# Fitting a two-helix minibinder to a RiboL-PSP-HEPN domain protein

An arginine stood at one end of the binding site, offering both a charged tip for an acid to pair with and a long aliphatic stem to lean against. It belonged to the target, a RiboL-PSP-HEPN domain-containing protein from Xanthomonadales, and beyond it stretched a helical surface rich in alanine. All structures and binding outcomes described here were computed, and none was measured.

Target sequence: MSIEELLAELDSWFNEPHLTPPRAKFLSKLATLEYCGWLEERFDELVINVSIECGVRDNEAIKAVIKATHGFTYKSHLREMLVAAIGERGVDAAERAMCLAHPNQLDTLVSALSTLKIARGHLAHNSSLATVPQQITIYAPSWCINQQRIVAKQISHFEVCLLAVSRAIHAAV

Starting binder, 75 residues: RRREEREERREEREERRERFEENFEEAMEVILEEAREGFEDEMPDEEVERKLREIREELEEIEDDLLDIIDERAD

Here is the predicted structure of the unmutated complex.
Amino acid sequence: MSIEELLAELDSWFNEPHLTPPRAKFLSKLATLEYCGWLEERFDELVINVSIECGVRDNEAIKAVIKATHGFTYKSHLREMLVAAIGERGVDAAERAMCLAHPNQLDTLVSALSTLKIARGHLAHNSSLATVPQQITIYAPSWCINQQRIVAKQISHFEVCLLAVSRAIHAAV
Amino acid sequence: RRREEREERREEREERRERFEENFEEAMEVILEEAREGFEDEMPDEEVERKLREIREELEEIEDDLLDIIDERAD
Repeated sequence: MSIEELLAELDSWFNEPHLTPPRAKFLSKLATLEYCGWLEERFDELVINVSIECGVRDNEAIKAVIKATHGFTYKSHLREMLVAAIGERGVDAAERAMCLAHPNQLDTLVSALSTLKIARGHLAHNSSLATVPQQITIYAPSWCINQQRIVAKQISHFEVCLLAVSRAIHAAV
Repeated sequence: RRREEREERREEREERRERFEENFEEAMEVILEEAREGFEDEMPDEEVERKLREIREELEEIEDDLLDIIDERAD
């Protein structure tokens, strides 16, 4: 089952007649948490692929960085893992290529990941049954679907730039 | 003998540089093709071609920055 199929199924349940407020919160939490978990796994896979293309022979050091890095934000998590794989200058090169080839897409990706971190944090700190009066944003599963539609394309475009830089570096070895 | 060692190092550096340039050229082609697909939906073909030429020039500057990396890895 793909992440798109999972989110679509959660959205279908969310739109059923007579949905109760506690069930709506459960489905919104589940969609956000499942999507964030998928992003972490996707980024771990991306970093592994980049390191292989760069010619890293001992993947244990990269796997250790991945295991030690928790989350899916760009600057604090994904970028740190990428620097471990291809170095600061390699990441800078890939970022420059991405910004040239796909204007605004990297910035939009970074913002989307930050919004998801905030959304997850709100859900992790609030029970679905909580009655605490606090203004927090709870996103429907369809919001995660829309984020994935945009983010998947942006990740794919960035992956091309990252792998291109990695192949160039590898061939010099 | 020391002259022969210097010539061997020069040849190795030239071979690494040549491999790097070939791989980066292939990478540029992939990057430019994906950029073209995006730009074709937003602007006329003539403007797309001009923009891709500008991007190629910037990618060549990136190539120059990466050459320092390949020289350092030769050690």

That arginine was target R89. Binder helix 2 ran from target L100 past R96 to R89, while helix 1 ran from target A172 past A164 to the loop holding H102 and P103. All mutations were in the binder, and each variant was compared with the baseline, the best design up to that point.

## 1. E34S/F39P/L66E

Binder E34 had rested against target V160, F39 against P103, and L66 against A93 and V165. Together, the mutations were predicted to destabilize the complex severely.

No reliable pose emerged. Burying a charge at position 66 or putting proline into helix 1 could each have been costly, but their effects could not be separated.

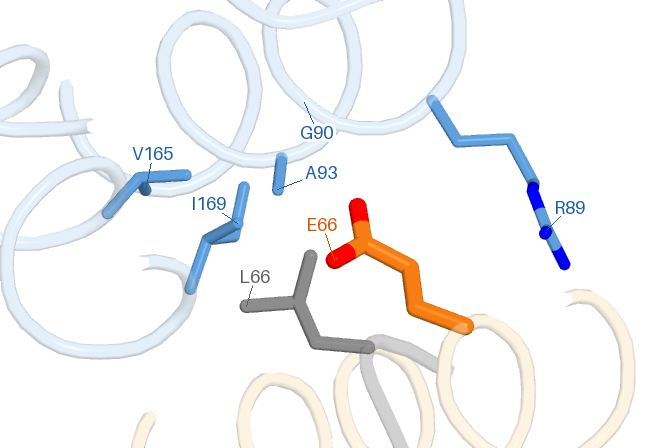
L66E is laid onto the earlier design's pose near target A93 and V165, with the old side chain gray, the new one orange and target residues blue. Each close-up shows one of several predicted models, with close polar atoms joined by dashes; only those that persist from model to model count as bonds in the text.

## 2. I55K

Binder I55 had made a hydrophobic contact with target L100. Following I55K, the binder was expected to bind far less tightly.

The variant could not be placed with confidence. Lysine probably suited this spot poorly because its charged tip needs water or a polar partner, and leucine offers neither.

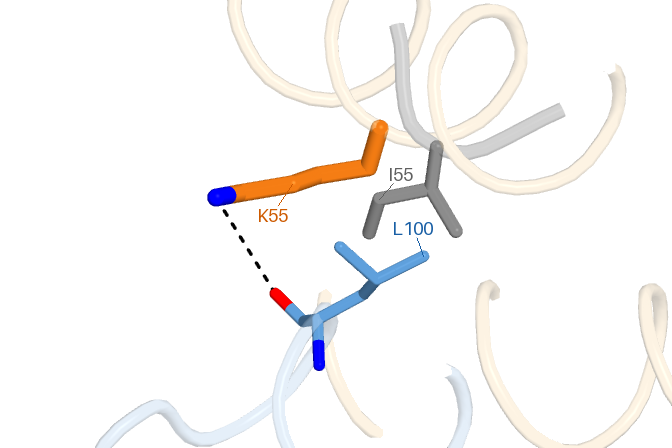
I55K is shown beside target L100.

## 3. A35L/F39V/I62D

Binder A35 had faced target A101, F39 had touched P103, and I62 had nestled among A93, R96 and A97. Bearing these substitutions, the binder was predicted to bind much less strongly.

Its position on the target became uncertain. Aspartate may have lost more by sitting against two alanines than it could gain from target R96, although the other mutations could also have contributed.

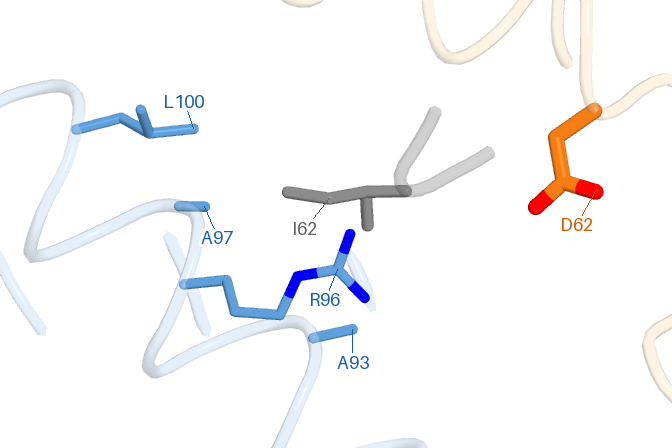
I62D is laid onto the earlier design's pose among target A93, R96 and A97.

## 4. R19H

Binder R19 had lain against target A171 and hydrogen-bonded to its backbone. For R19H, predicted binding was about flat, and the baseline kept arginine.

Histidine preserved the packing but lost the hydrogen bond, which suggested that this bond contributed little.

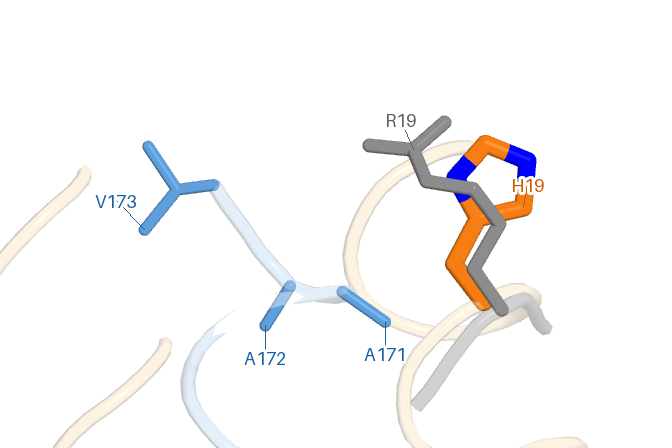
R19H appears with target A171, A172 and V173.

## 5. F39W

The ring of binder F39 had leaned on target P103. The prediction for F39W was reduced binding.

There was no dependable pose to inspect. Aromatic rings often sit well on proline, but the larger indole may have been awkward beside this loop.

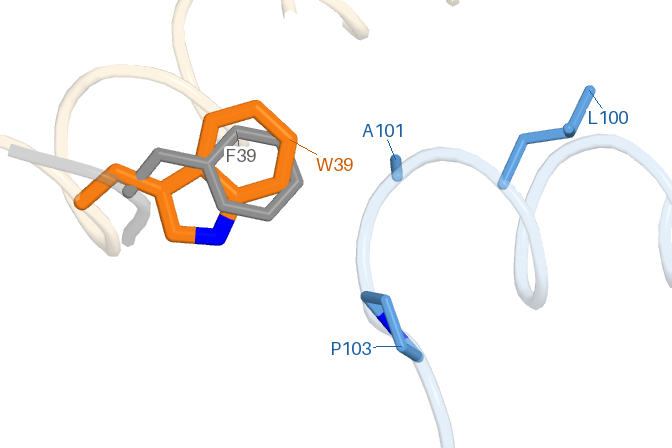
F39W is shown near target L100, A101 and P103.

## 6. F24H

Binder F24 had covered target A168. The computed call for F24H was worse.

The modelling did not settle on a trustworthy arrangement. An alanine methyl group cannot satisfy histidine's ring nitrogens, so added polarity was a plausible cause.

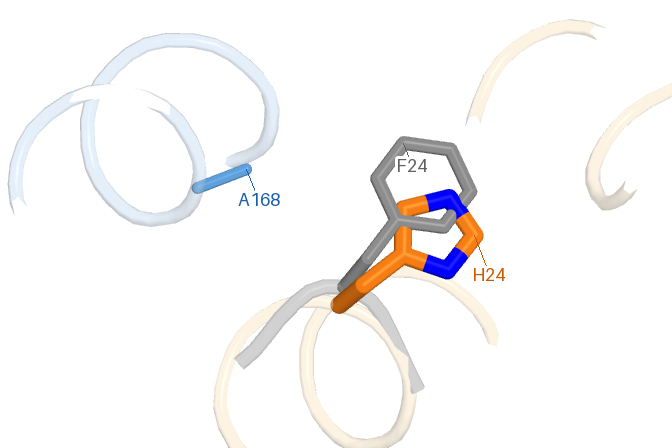
F24H is drawn opposite target A168.

## 7. R19H/F20I/A35L

Binder R19, F20 and A35 had met target A171, A168 and A101, respectively. This combination was predicted to destabilize the complex greatly.

The pose was again unresolved. Since R19H alone had been neutral, suspicion fell on F20I and A35L. Leucine might have crowded a close alanine-to-alanine contact, but A35L was not tested alone.

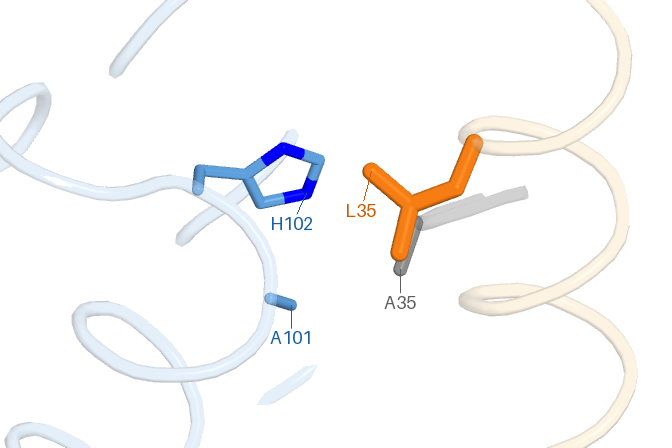
A35L is shown with target A101 and H102.

## 8. I69Y

Binder I69 had rested on target R89. Following I69Y, the binder was expected to bind far more tightly, and this variant became the baseline.

Tyrosine kept the R89 contact, reached target I169 and hydrogen-bonded to the backbone of target I86. The likely advantage was a broad ring for packing combined with a hydroxyl that isoleucine lacked. Contacts also shifted elsewhere: binder L59 gained target L100, while binder R19 and N23 lost their hydrogen bonds to the target backbone.

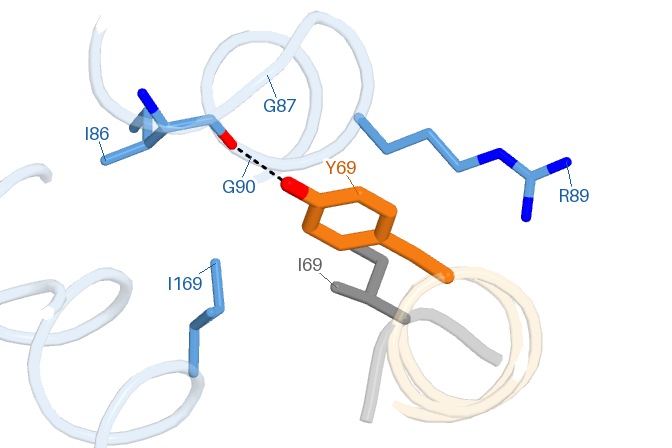
I69Y appears among target I86, R89, G90 and I169.

## 9. I70M

In the new baseline, binder I70 touched target I169 and A172. With I70M, the binder was modelled as binding less strongly, so isoleucine stayed.

Methionine reached both partners, and contacts elsewhere were both gained and lost, leaving no clear explanation. Holding its more flexible chain still may have carried a cost.

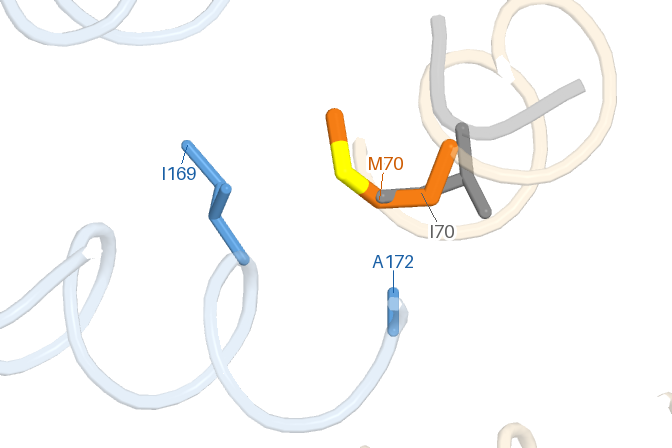
I70M is shown beside target I169 and A172.

## 10. E34Y/E58V/I70V

Binder E34 had hydrogen-bonded to target H102 and touched V160, E58 had lain along L100, and I70 had spanned I169 and A172. For these three mutations, predicted binding was sharply down.

Y34 lay against target H157 and V160 without the H102 bond. V58 retained L100, but the shorter V70 no longer reached I169, and binder A35 and F39 lost their original partners. Those losses may have combined with valine's weak preference for helices.

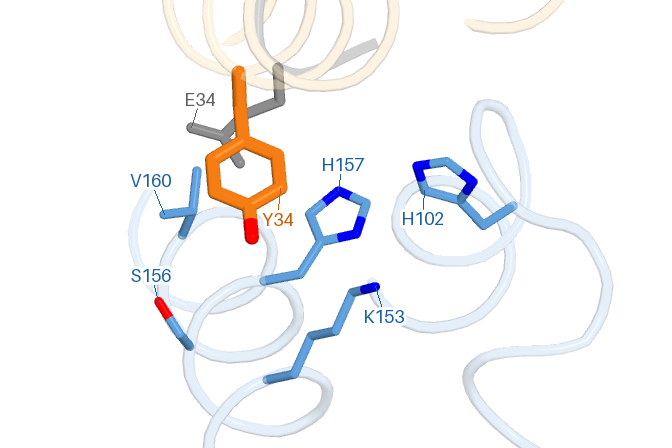
E34Y is drawn near target H102, H157 and V160.

## 11. G38E

Binder G38, in helix 1, had made no consistent contact with the target. G38E was predicted to enhance binding and joined I69Y in the baseline.

Glutamate lay against target H102 and hydrogen-bonded to both H102 and Q105. The bond from binder R19 to the target A171 backbone also returned. The gain probably came from reaching polar groups that glycine could not, and replacing glycine may also have steadied the helix.

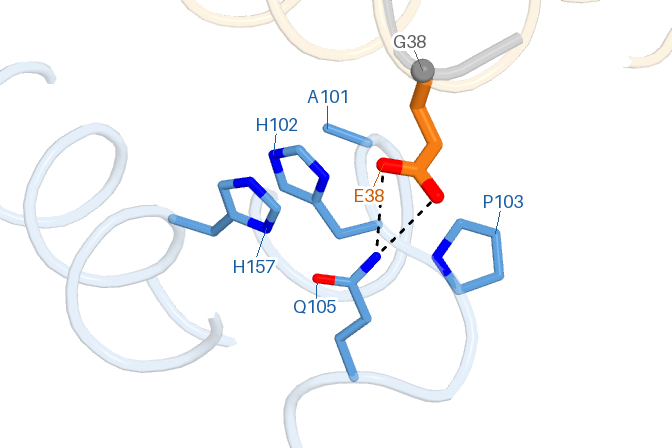
G38E appears with target H102, Q105 and H157.

## 12. F20V/E25G/I62V

Binder F20 had covered target A168 and A172, I62 had touched A93 and R96, and E25 had lacked a regular target partner. The computed call was better, and all three mutations were carried forward.

Both valines kept their predecessors' partners. Binder N23 gained packing against target R167 and a hydrogen bond to the A168 backbone, and binder F24 reached A164, although E34 lost its bond to H102. Smaller side chains may have let the helices settle against the alanine-rich surface, but no single mutation could be credited.

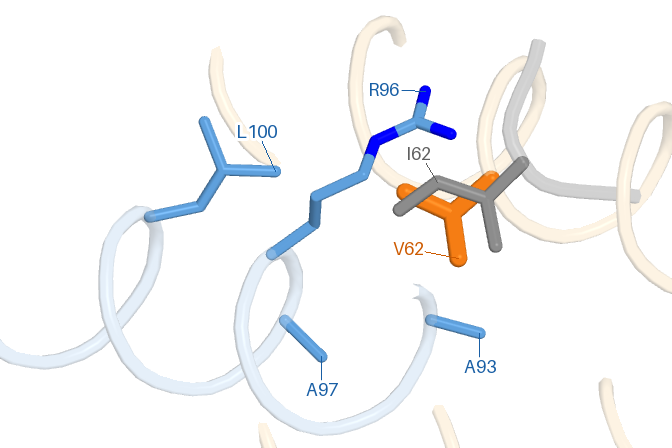
I62V is shown among target A93, R96 and A97.

## 13. E38D/F39M/E61I

By now, binder E38 formed a salt bridge with target K153 and touched H157, besides bonding to H102 and Q105. Binder F39 sat on P103, and E61 only grazed R96. The three mutations were predicted to leave the complex essentially unchanged and were not kept.

D38 preserved the hydrogen bonds and salt bridge, M39 had no lasting contact, and I61 remained marginal. A shorter acid apparently sufficed, and the P103 contact seemed dispensable in this combination.

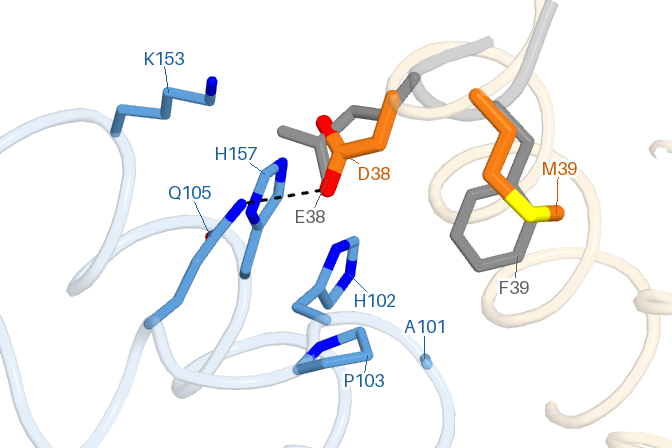
E38D and F39M are drawn with target H102, P103, Q105 and K153.

## 14. R19E/E34M/L59Y

Binder R19 had bonded to the backbone of target A171 and A172, E34 had skimmed H102, H157 and V160, and L59 had pressed against A97 and L100. Following these mutations, the binder was expected to bind much less tightly.

M34 found target H157, but E19 only brushed A171 and Y59 lost A97. Binder N23 also lost its backbone bond to target A168. Glutamate cannot donate hydrogen bonds as arginine does, but the neutral R19H result cautioned against blaming that alone. The added negative charge or a poorly fitting tyrosine may have mattered.

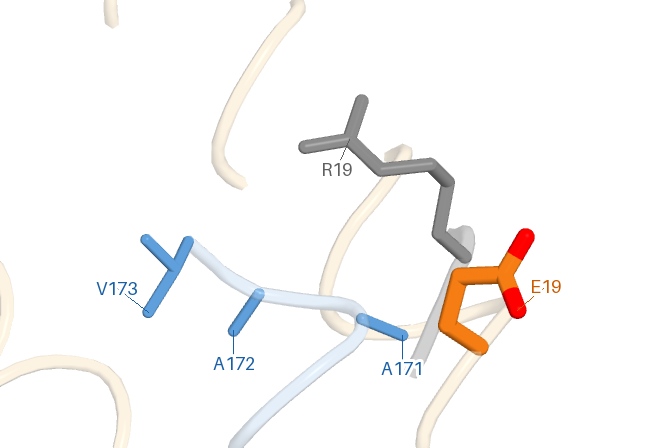
R19E is shown near target A171, A172 and V173.

## 15. I55Y/E58V/L59F

Binder I55, E58 and L59 had surrounded target L100, with L59 also touching A97. Bearing these substitutions, the binder was predicted to bind far less strongly.

All three positions kept their partners, and Y55 added target A101. On the other helix, however, binder V20 lost A172, and N23 lost R167 and its A168 bond. The bulkier rings may have tilted the binder, preserving local contacts at the expense of distant ones, though E58V could have shared the blame.

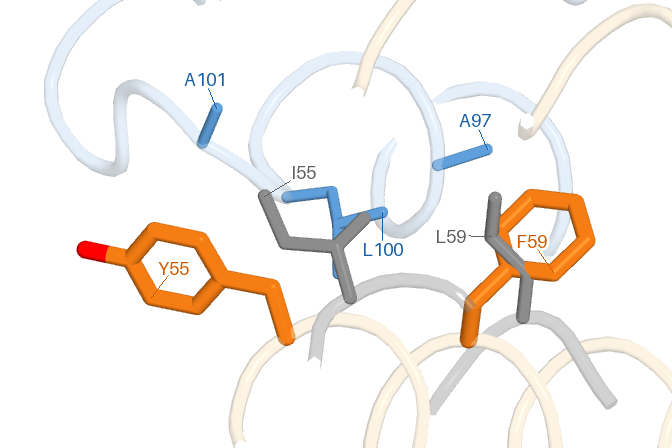
L59F and I55Y appear beside target A97, L100 and A101.

## 16. E72Q

Binder E72 had formed a salt bridge with target R89. For E72Q, predicted binding was roughly flat, and glutamate stayed.

Glutamine hydrogen-bonded to the same arginine, suggesting that a neutral polar partner could serve about as well as a charged one.

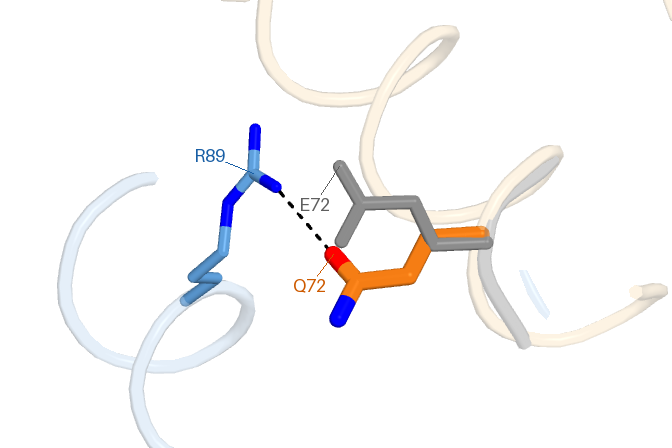
E72Q is shown with target R89.

## The best design and what the target favored

The best design was variant 12, which carried F20V/E25G/G38E/I62V/I69Y. It was predicted to bind far better than the starting binder, with a confidently modelled interface.

Final sequence: RRREEREERREEREERRERVEENFGEAMEVILEEAREEFEDEMPDEEVERKLREIREELEEVEDDLLDYIDERAD

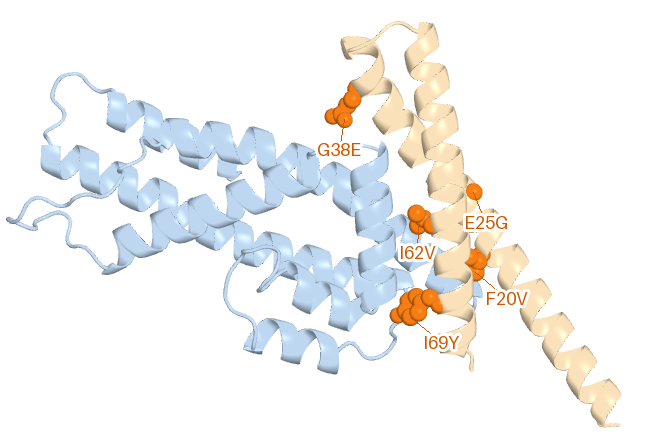
The whole final complex shows the target in pale blue and the binder in pale orange, with side chains that differ from the start as orange spheres.

The predictions favored a nonpolar middle with a polar anchor at each end. At one end, tyrosine at binder position 69 lay against target R89 and bonded to the I86 backbone. At the other, an acid at binder position 38 engaged target H102, Q105 and K153. Between them, the preferred design used aliphatic side chains at 55, 59, 62, 66 and 70, phenylalanine at 24 and alanine at 35. Valines at 20 and 62 were favored as part of a combination, while position 19 tolerated histidine and position 72 glutamine.

Single mutations argued against lysine at 55, histidine at 24, tryptophan at 39 and methionine at 70. Less directly, the predictions for combined mutations discouraged acids at 62 and 66 and extra bulk facing target A97, L100 and A101.